Side-chain replacements in a minibinder against a ferritin/DPS domain protein

The target was a ferritin/DPS domain-containing protein from an Armatimonadota bacterium.

Target sequence: MEAEMAEVVDELNNLLVRERGEVEALKSLVDHLSQTDPDIVSGAEDALETARWACSGLYHRINQLDGIVTLDSSDLAERVDNEDDTKRKLEIICRHQRQDVKAIKSLLKRDDLDEATRDFLEELLNLHQSSENWCRSVLKEWEPDLQIQDAE

Starting binder sequence: MSLVEELGLSEEEVKEIYAKMRNNLKKQLEKAKDEEEAEAIIDAIAELAKSRARILDKDFKTPQEALFEIYEAAHDAVAEAKKKLKQ

Predicted starting complex, target first:
Amino acid sequence: MEAEMAEVVDELNNLLVRERGEVEALKSLVDHLSQTDPDIVSGAEDALETARWACSGLYHRINQLDGIVTLDSSDLAERVDNEDDTKRKLEIICRHQRQDVKAIKSLLKRDDLDEATRDFLEELLNLHQSSENWCRSVLKEWEPDLQIQDAE
Amino acid sequence: MSLVEELGLSEEEVKEIYAKMRNNLKKQLEKAKDEEEAEAIIDAIAELAKSRARILDKDFKTPQEALFEIYEAAHDAVAEAKKKLKQ
């Protein structure tokens, strides 16, 4: 039981590292889009709110499980900031959202999650699916012809 | 039992949350790999104490609002202290 709780805590910390990096990356993206593409900035703001909520919720879940909360953060913001092109920034973010969805789905397959942790992760999954769908819809509008050709 | 559905936070419950966060950082301090990491953790503990003082002086409309601000402030305190020492 204690060994299984340590594994869950490790996985929650892995998500927290991702979400911390996502907060910083999305702060930067919101600032950028406010200048370049203000009509889509609200989607980035929603994604940022999801990432901030995720950080707080993961911290709370790890504390409630008596785990040690990591101090680490991913390098996502640096990767996004290193791209000058708005589309490439959004491609990086979209890929990261898909990875979040995959990681959360994988974690939800565990049979050792308590109810509070499972409920939190299910809500977080829904929110990241919404963030991914936003990113994909913007990217599709920017390159619709390429997607049609690939589908054939 | 979700974060959103928790009811009421007493002053004692807030203090217990901060105590857990402080103990968490103390455990990390014991395992710090070098002096730079140790100094970042010590600074984070100090910022956590400042956050606790501010939170205990505030009025919140809902428990969810309070929980969000507590963990956001703790996260920011740790991140800020780490940036100052690791830059």
């Amino acid at each position: 039981m204690e060994a299984e709780m340590a594994e869950v805590v490790d996985e929650l910390n892995n998500l927290l590292v991702r979400e911390r990096g996502e907060v910083e990356a999305l702060k930067s993206l919101v600032d950028h889009l406010s200048q370049t593409d203000p009509d889509i900035v609200s989607g980035a703001e929603d994604a940022l709110e999801t990432a901030r909520w995720a950080c707080s919720g993961l911290y709370h879940r790890i504390n409630q499980l008596d785990g040690i909360v990591t101090l680490d953060s991913s390098d996502l913001a640096e990767r996004v900031d290193n791209e000058d092109d708005t589309k490439r920034k959004l491609e990086i973010i979209c890929r990261h959202q898909r990875q979040d969805v995959k990681a959360i789905k994988s974690l939800l397959k565990r049979d050792d999650l308590d109810e509070a942790t499972r409920d939190f992760l299910e809500e977080l999954l829904n929110l990241h699916q919404s963030s991914e769908n936003w990113c994909r819809s913007v990217l599709k509008e920017w390159e619709p012809d390429l997607q049609i050709q690939d589908a054939e | 039992m979700s974060l959103v559905e928790e009811l009421g936070l007493s002053e004692e419950e807030v203090k217990e949350i901060y105590a857990k966060m402080r103990n968490n950082l103390k455990k990390q301090l014991e395992k710090a790999k070098d002096e730079e990491e140790a100094e970042a953790i010590i600074d984070a503990i100090a910022e956590l104490a400042k956050s606790r003082a501010r939170i205990l002086d505030k009025d919140f409309k809902t428990p969810q609002e309070a929980l969000f601000e507590i963990y956001e402030a703790a996260h920011d305190a740790v991140a800020e202290a780490k940036k100052k020492l690791k830059q």

All structures and binding effects described here were computed, and none should be taken as an experimental observation.

The first trial replaced H with Q at position 75 and V with L at position 78, and predicted binding held steady. In the binder's third helix, Q75 kept the histidine's hydrogen bond to target R20 but packed against target C55 and Y59 instead of that arginine. L78 reached target Y59 while still touching target L71. The added contacts brought no net benefit, and the starting design remained the parent.

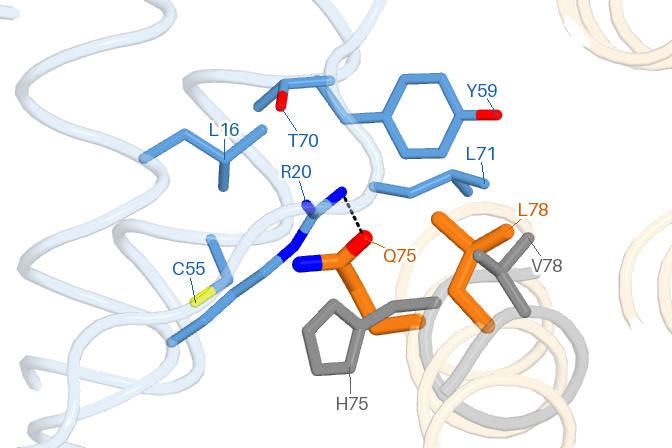
H to Q at 75 and V to L at 78 near target R20, C55, Y59 and L71, with old side chains gray, new ones orange and target residues blue. These views use one predicted model apiece and draw its polar contacts as dashes; a bond that most other predictions lack is treated as absent in the text.

Introduced into the parent, Y to W at position 71 loosened predicted binding. The tyrosine had lain against target S56, Y59 and H60 and hydrogen-bonded to H60 and N63. The variant could not be placed reliably, perhaps because tryptophan is bulkier and lacks the hydroxyl.

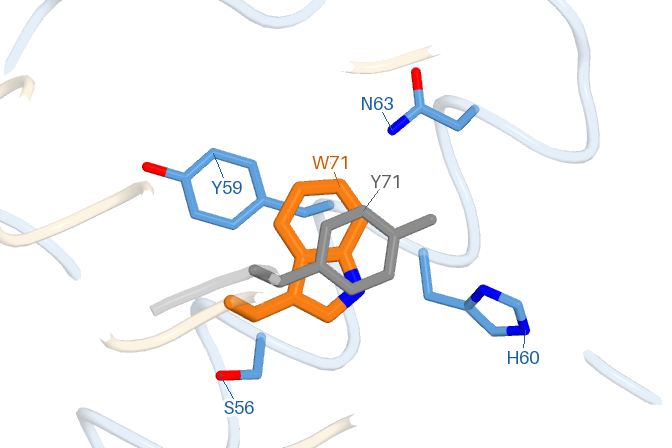
Y to W at 71, with target S56, Y59, H60 and N63.

With Q to H at position 28 and H to D at position 75, the modelled complex seemed far more tightly bound. In the first helix, H28 reproduced the glutamine's packing on target I68 and L71 and its hydrogen bond to the backbone of V69. D75 turned the hydrogen bond with target R20 into a salt bridge and also touched Y59. Charge pairing was a plausible source of the gain, although neither replacement was tested alone. Both were carried forward.

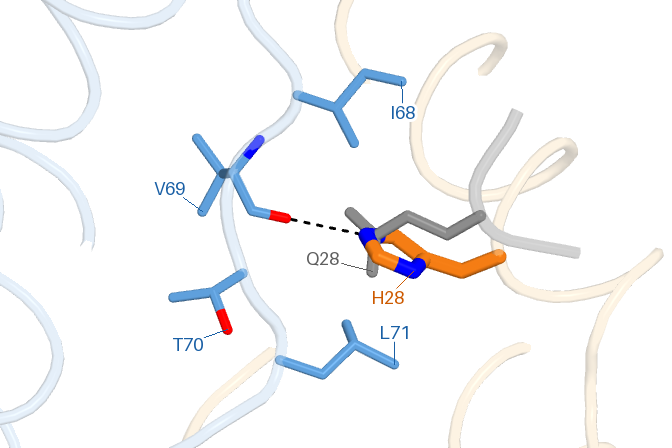
Q to H at 28, with target I68, V69, T70 and L71.

F to Y at position 68 was predicted to make binding stronger, and the variant became the parent. Both rings rested on target W53 and S56, and both residues hydrogen-bonded to S56 through their backbone. The contacts therefore did not explain the gain, though a hydroxyl may suit a site bordered by charged residues.

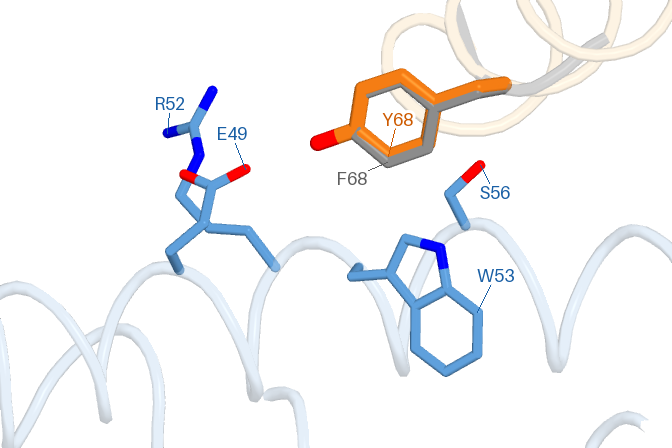
F to Y at 68, with target E49, R52, W53 and S56.

When Q was replaced with R at position 64, predicted binding deteriorated sharply. Neither residue, in the third helix, touched the target consistently. Elsewhere, the first helix gained contacts with target I68 and V69, while binder K83 lost a salt bridge to target E24 and binder D75 left target C55. Any effect was presumably indirect.

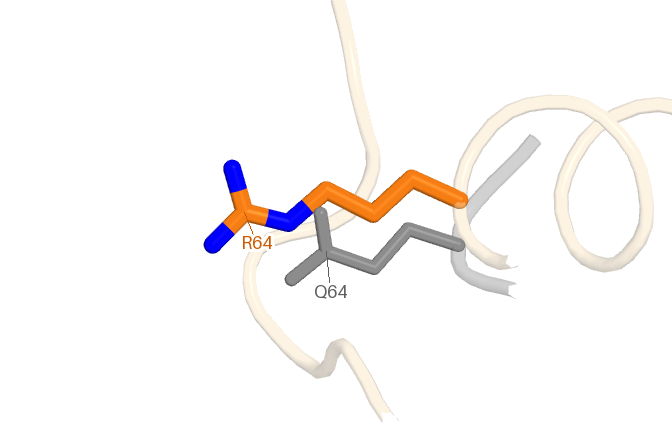
Q to R at 64, with no target residue close enough to be drawn.

The next trial combined N to Y at position 24, L to F at position 25 and A to M at position 74, which greatly loosened predicted binding. In the parent, N24 had hydrogen-bonded to the backbone of target G67 and packed on I68, L25 had grazed target L71, and A74 had sat against target Y59. No dependable pose emerged for the variant. Three enlargements may have crowded the interface, but their effects could not be separated.

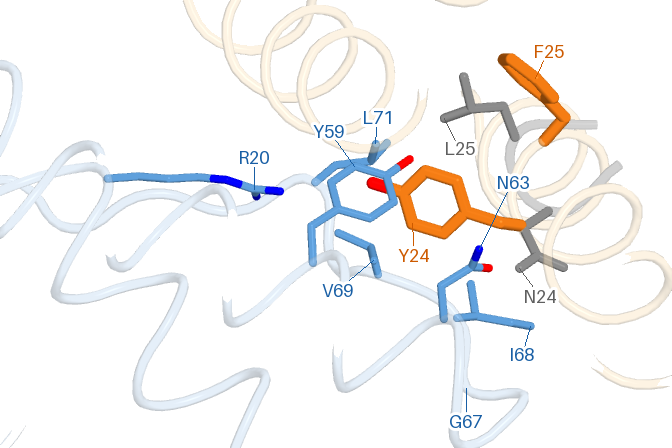
N to Y at 24 and L to F at 25, laid onto the earlier pose, with target Y59, G67, I68, V69 and L71.

With E to D at position 37, the modelled complex seemed much more loosely bound. This second-helix glutamate had only brushed target L71, and the shorter aspartate made no lasting contact. Binder D75 also lost its packing on target Y59, but such small changes hardly accounted for so large an effect.

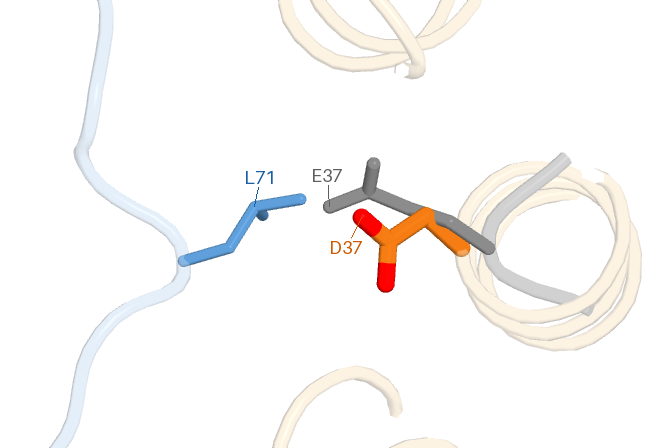
E to D at 37, with target L71.

According to the prediction, L to Y at position 67, E to L at position 72 and K to R at position 82 together made binding stronger. Y67 packed on target H60, as the leucine had. L72 gave up a salt bridge with target R52 but packed against that residue and kept the backbone hydrogen bond to S56. R82 settled on target L71, which the lysine had scarcely reached. Better nonpolar packing may have outweighed the lost charge pair, and all three replacements entered the parent.

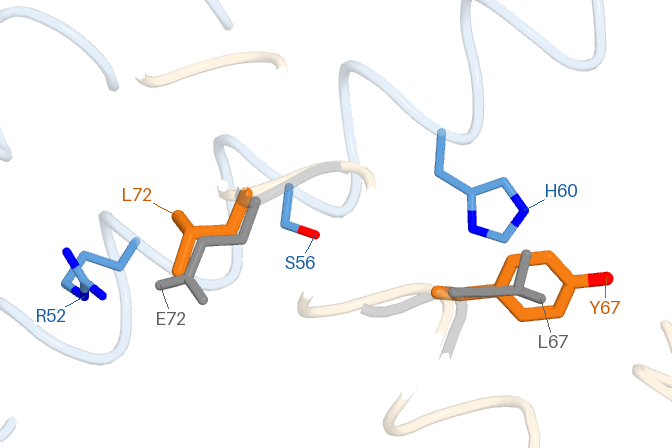
E to L at 72 and L to Y at 67, with target R52, S56 and H60.

After K was replaced with R at position 86, predicted binding was essentially unchanged. Either cation, near the binder's C-terminus, formed a salt bridge with target E78, so the two appeared interchangeable. The parent kept its lysine.

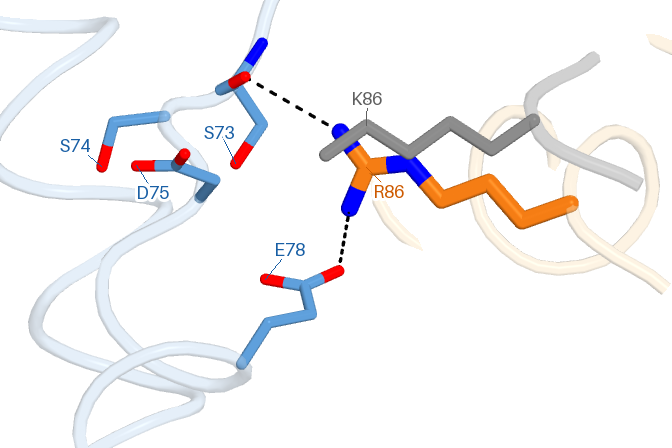
K to R at 86, with target S73, S74, D75 and E78.

Built into the parent, Y to S at position 68 loosened predicted binding. In this parent, the tyrosine packed on target W53 and S56 and also hydrogen-bonded to E49. Serine kept only the backbone hydrogen bond to S56, and a new salt bridge between binder D76 and target R52 evidently did not compensate. The site seemed to need the ring's surface and reach.

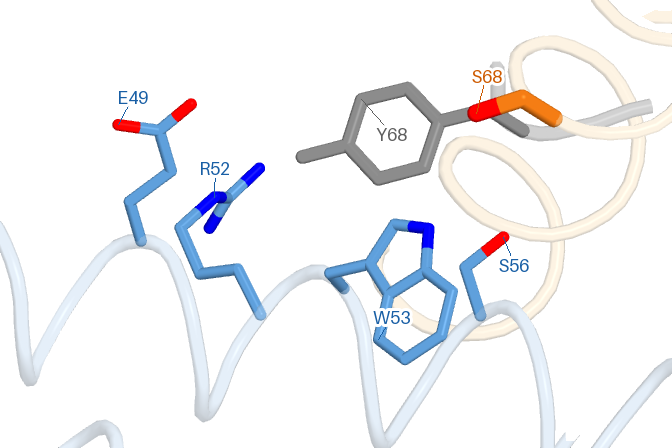
Y to S at 68, with target E49, R52, W53 and S56.

With A to I at position 74, the complex appeared far more loosely bound in the model. Isoleucine still touched target Y59, but binder N24 and L72 lost their hydrogen bonds to target G67 and S56, and binder R82 came close to the like-charged target R20. The branched side chain probably disturbed a fit that left room for little more than a methyl group, consistent with the earlier variant carrying methionine there.

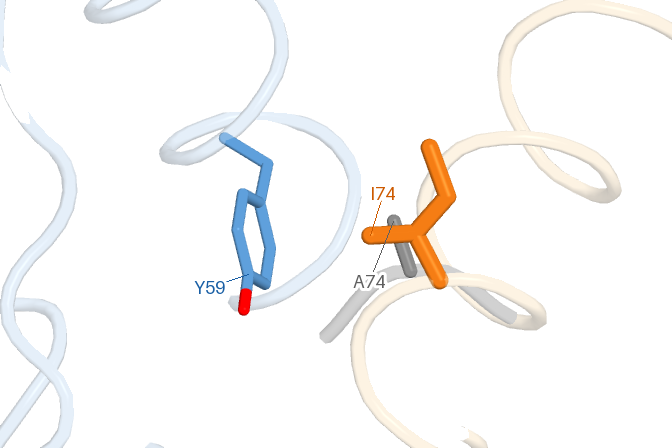
A to I at 74, with target Y59.

M to R at position 21, Y to H at position 67 and L to D at position 72 were together expected to make binding much weaker. R21 still lay on target Y59, but H67 no longer held target H60, and D72 lost the leucine's contacts with R52 and S56. The binder shifted, and its K20 parted from target N63 and D66. The loss could not be assigned to one replacement, but a nearby arginine had not sufficed to give aspartate a partner.

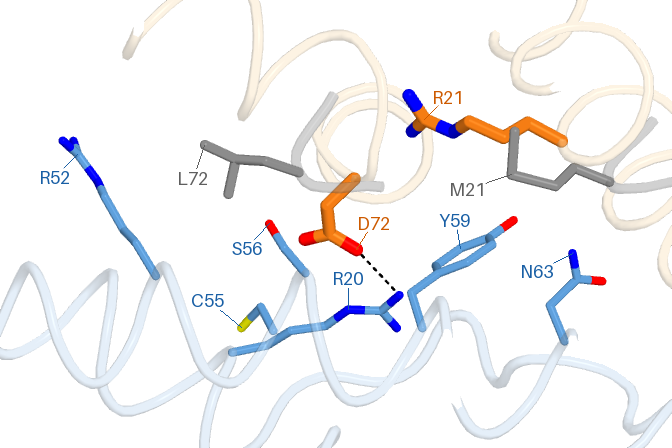
L to D at 72 and M to R at 21, with target R20, R52, S56 and Y59.

When S was replaced with L at position 2, predicted binding stayed about the same, and the parent was retained. Neither residue engaged the target from the binder's N-terminal loop. Salt bridges from binder K83 and K86 to target E24 and E78 disappeared, suggesting that they contributed little.

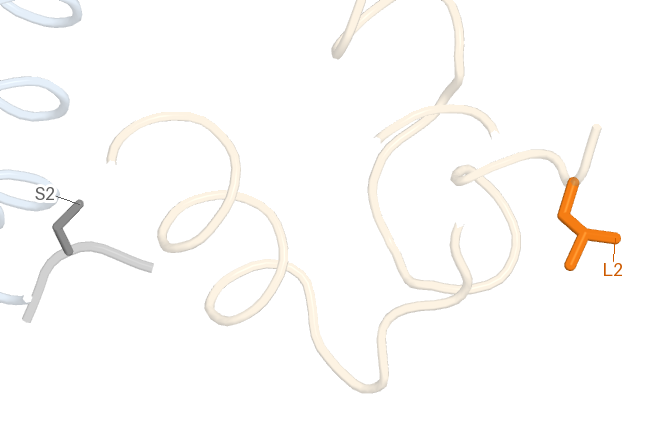
S to L at 2, with the old binder laid onto the new pose and no target residue close enough to be drawn.

Placed in the parent, A to I at position 81 tightened predicted binding and was kept. Alanine had made no steady contact, whereas isoleucine just reached target L71, which binder I41 ceased to touch. This exchange explained little, and better packing within the binder remained only a possibility.

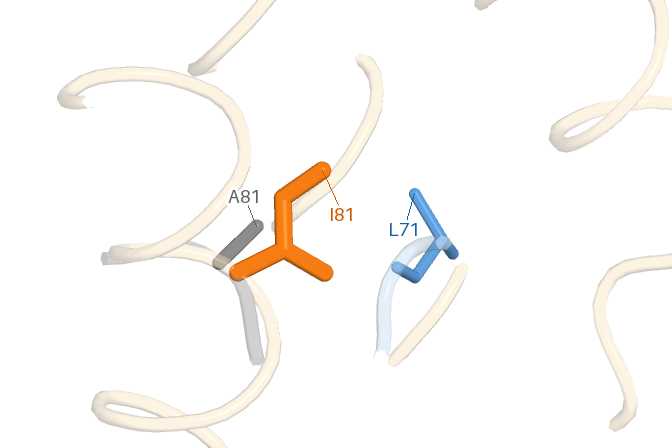
A to I at 81, with target L71.

With L to F at position 72, the modelled complex seemed far more loosely bound. The leucine had rested on target R52, whereas the ring lay against W53, S56, G57, H60 and F120. Meanwhile, binder K20 and Y68 lost hydrogen bonds to target N63 and S56, and binder N24 left target I68. The ring apparently gained its contacts at the expense of the wider fit.

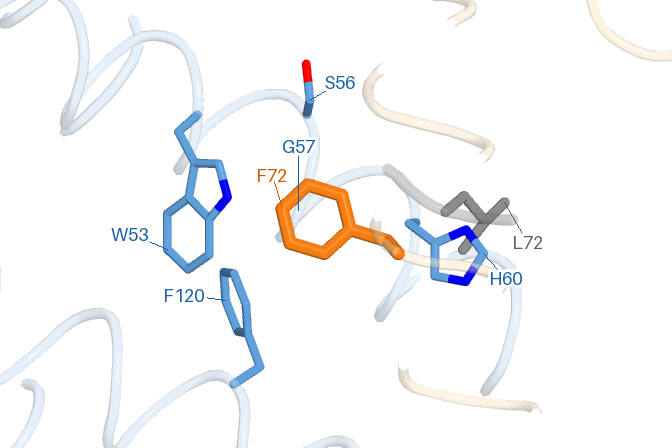
L to F at 72, with the old binder laid onto the new pose, and target W53, S56, G57, H60 and F120.

On the prediction, L to Y at position 25 with Y to F at position 68 made binding much weaker. Y25 only skimmed target Y59 and L71, little more than the leucine had done, and F68 kept the tyrosine's contacts with W53 and S56. The decline agreed with the earlier preference for tyrosine at position 68, but the contacts did not explain its size, and added bulk at position 25 may have contributed.

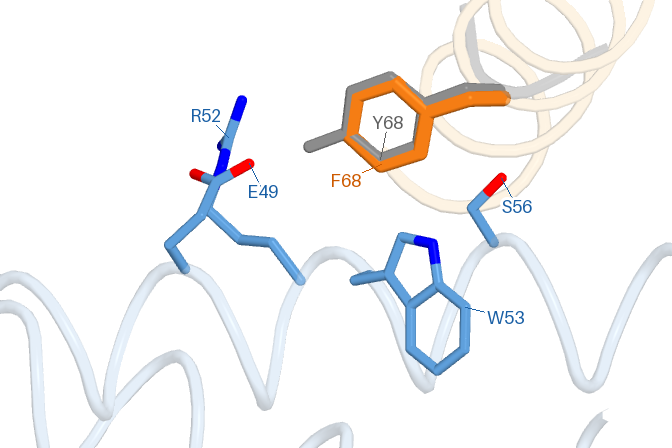
Y to F at 68, with target E49, R52, W53 and S56.

The best design was thus the parent established by A to I at position 81, which also carried H28, Y67, Y68, L72, D75 and R82. It had a confidently modelled interface and was predicted to bind far better than the starting design.

Final binder sequence: MSLVEELGLSEEEVKEIYAKMRNNLKKHLEKAKDEEEAEAIIDAIAELAKSRARILDKDFKTPQEAYYEIYLAADDAVAEIRKKLKQ

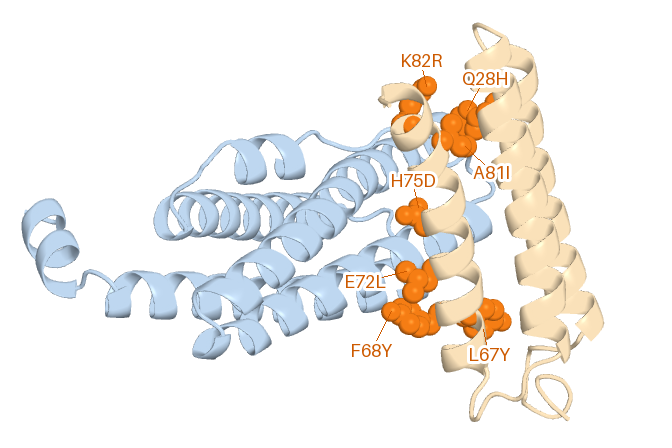
The final complex, with the target pale blue, the binder pale orange and side chains differing from the start as orange spheres.

Overall, the predictions favored a binder whose third helix laid tyrosines along the target's helical face: Y68 on W53 and S56, Y71 among S56, Y59, H60 and N63, and, less certainly, Y67 on H60. They favored a small residue at position 74 against target Y59 and, on evidence from combined replacements, leucine at 72 against target R52 and an acid at 75 opposite target R20. The target loop from D66 to L71 was met by a cation at binder position 20, by N24, K27 and H28, and by V78, I81 and R82 around L71.

The predictions disfavored extra bulk at binder positions 71, 72 and 74, loss of the ring at 68, arginine at 64 and aspartate at 37, and both variants with an aromatic residue at 25 fared poorly. Preserving the fit across the target's helix and loop appeared to matter more than adding contacts.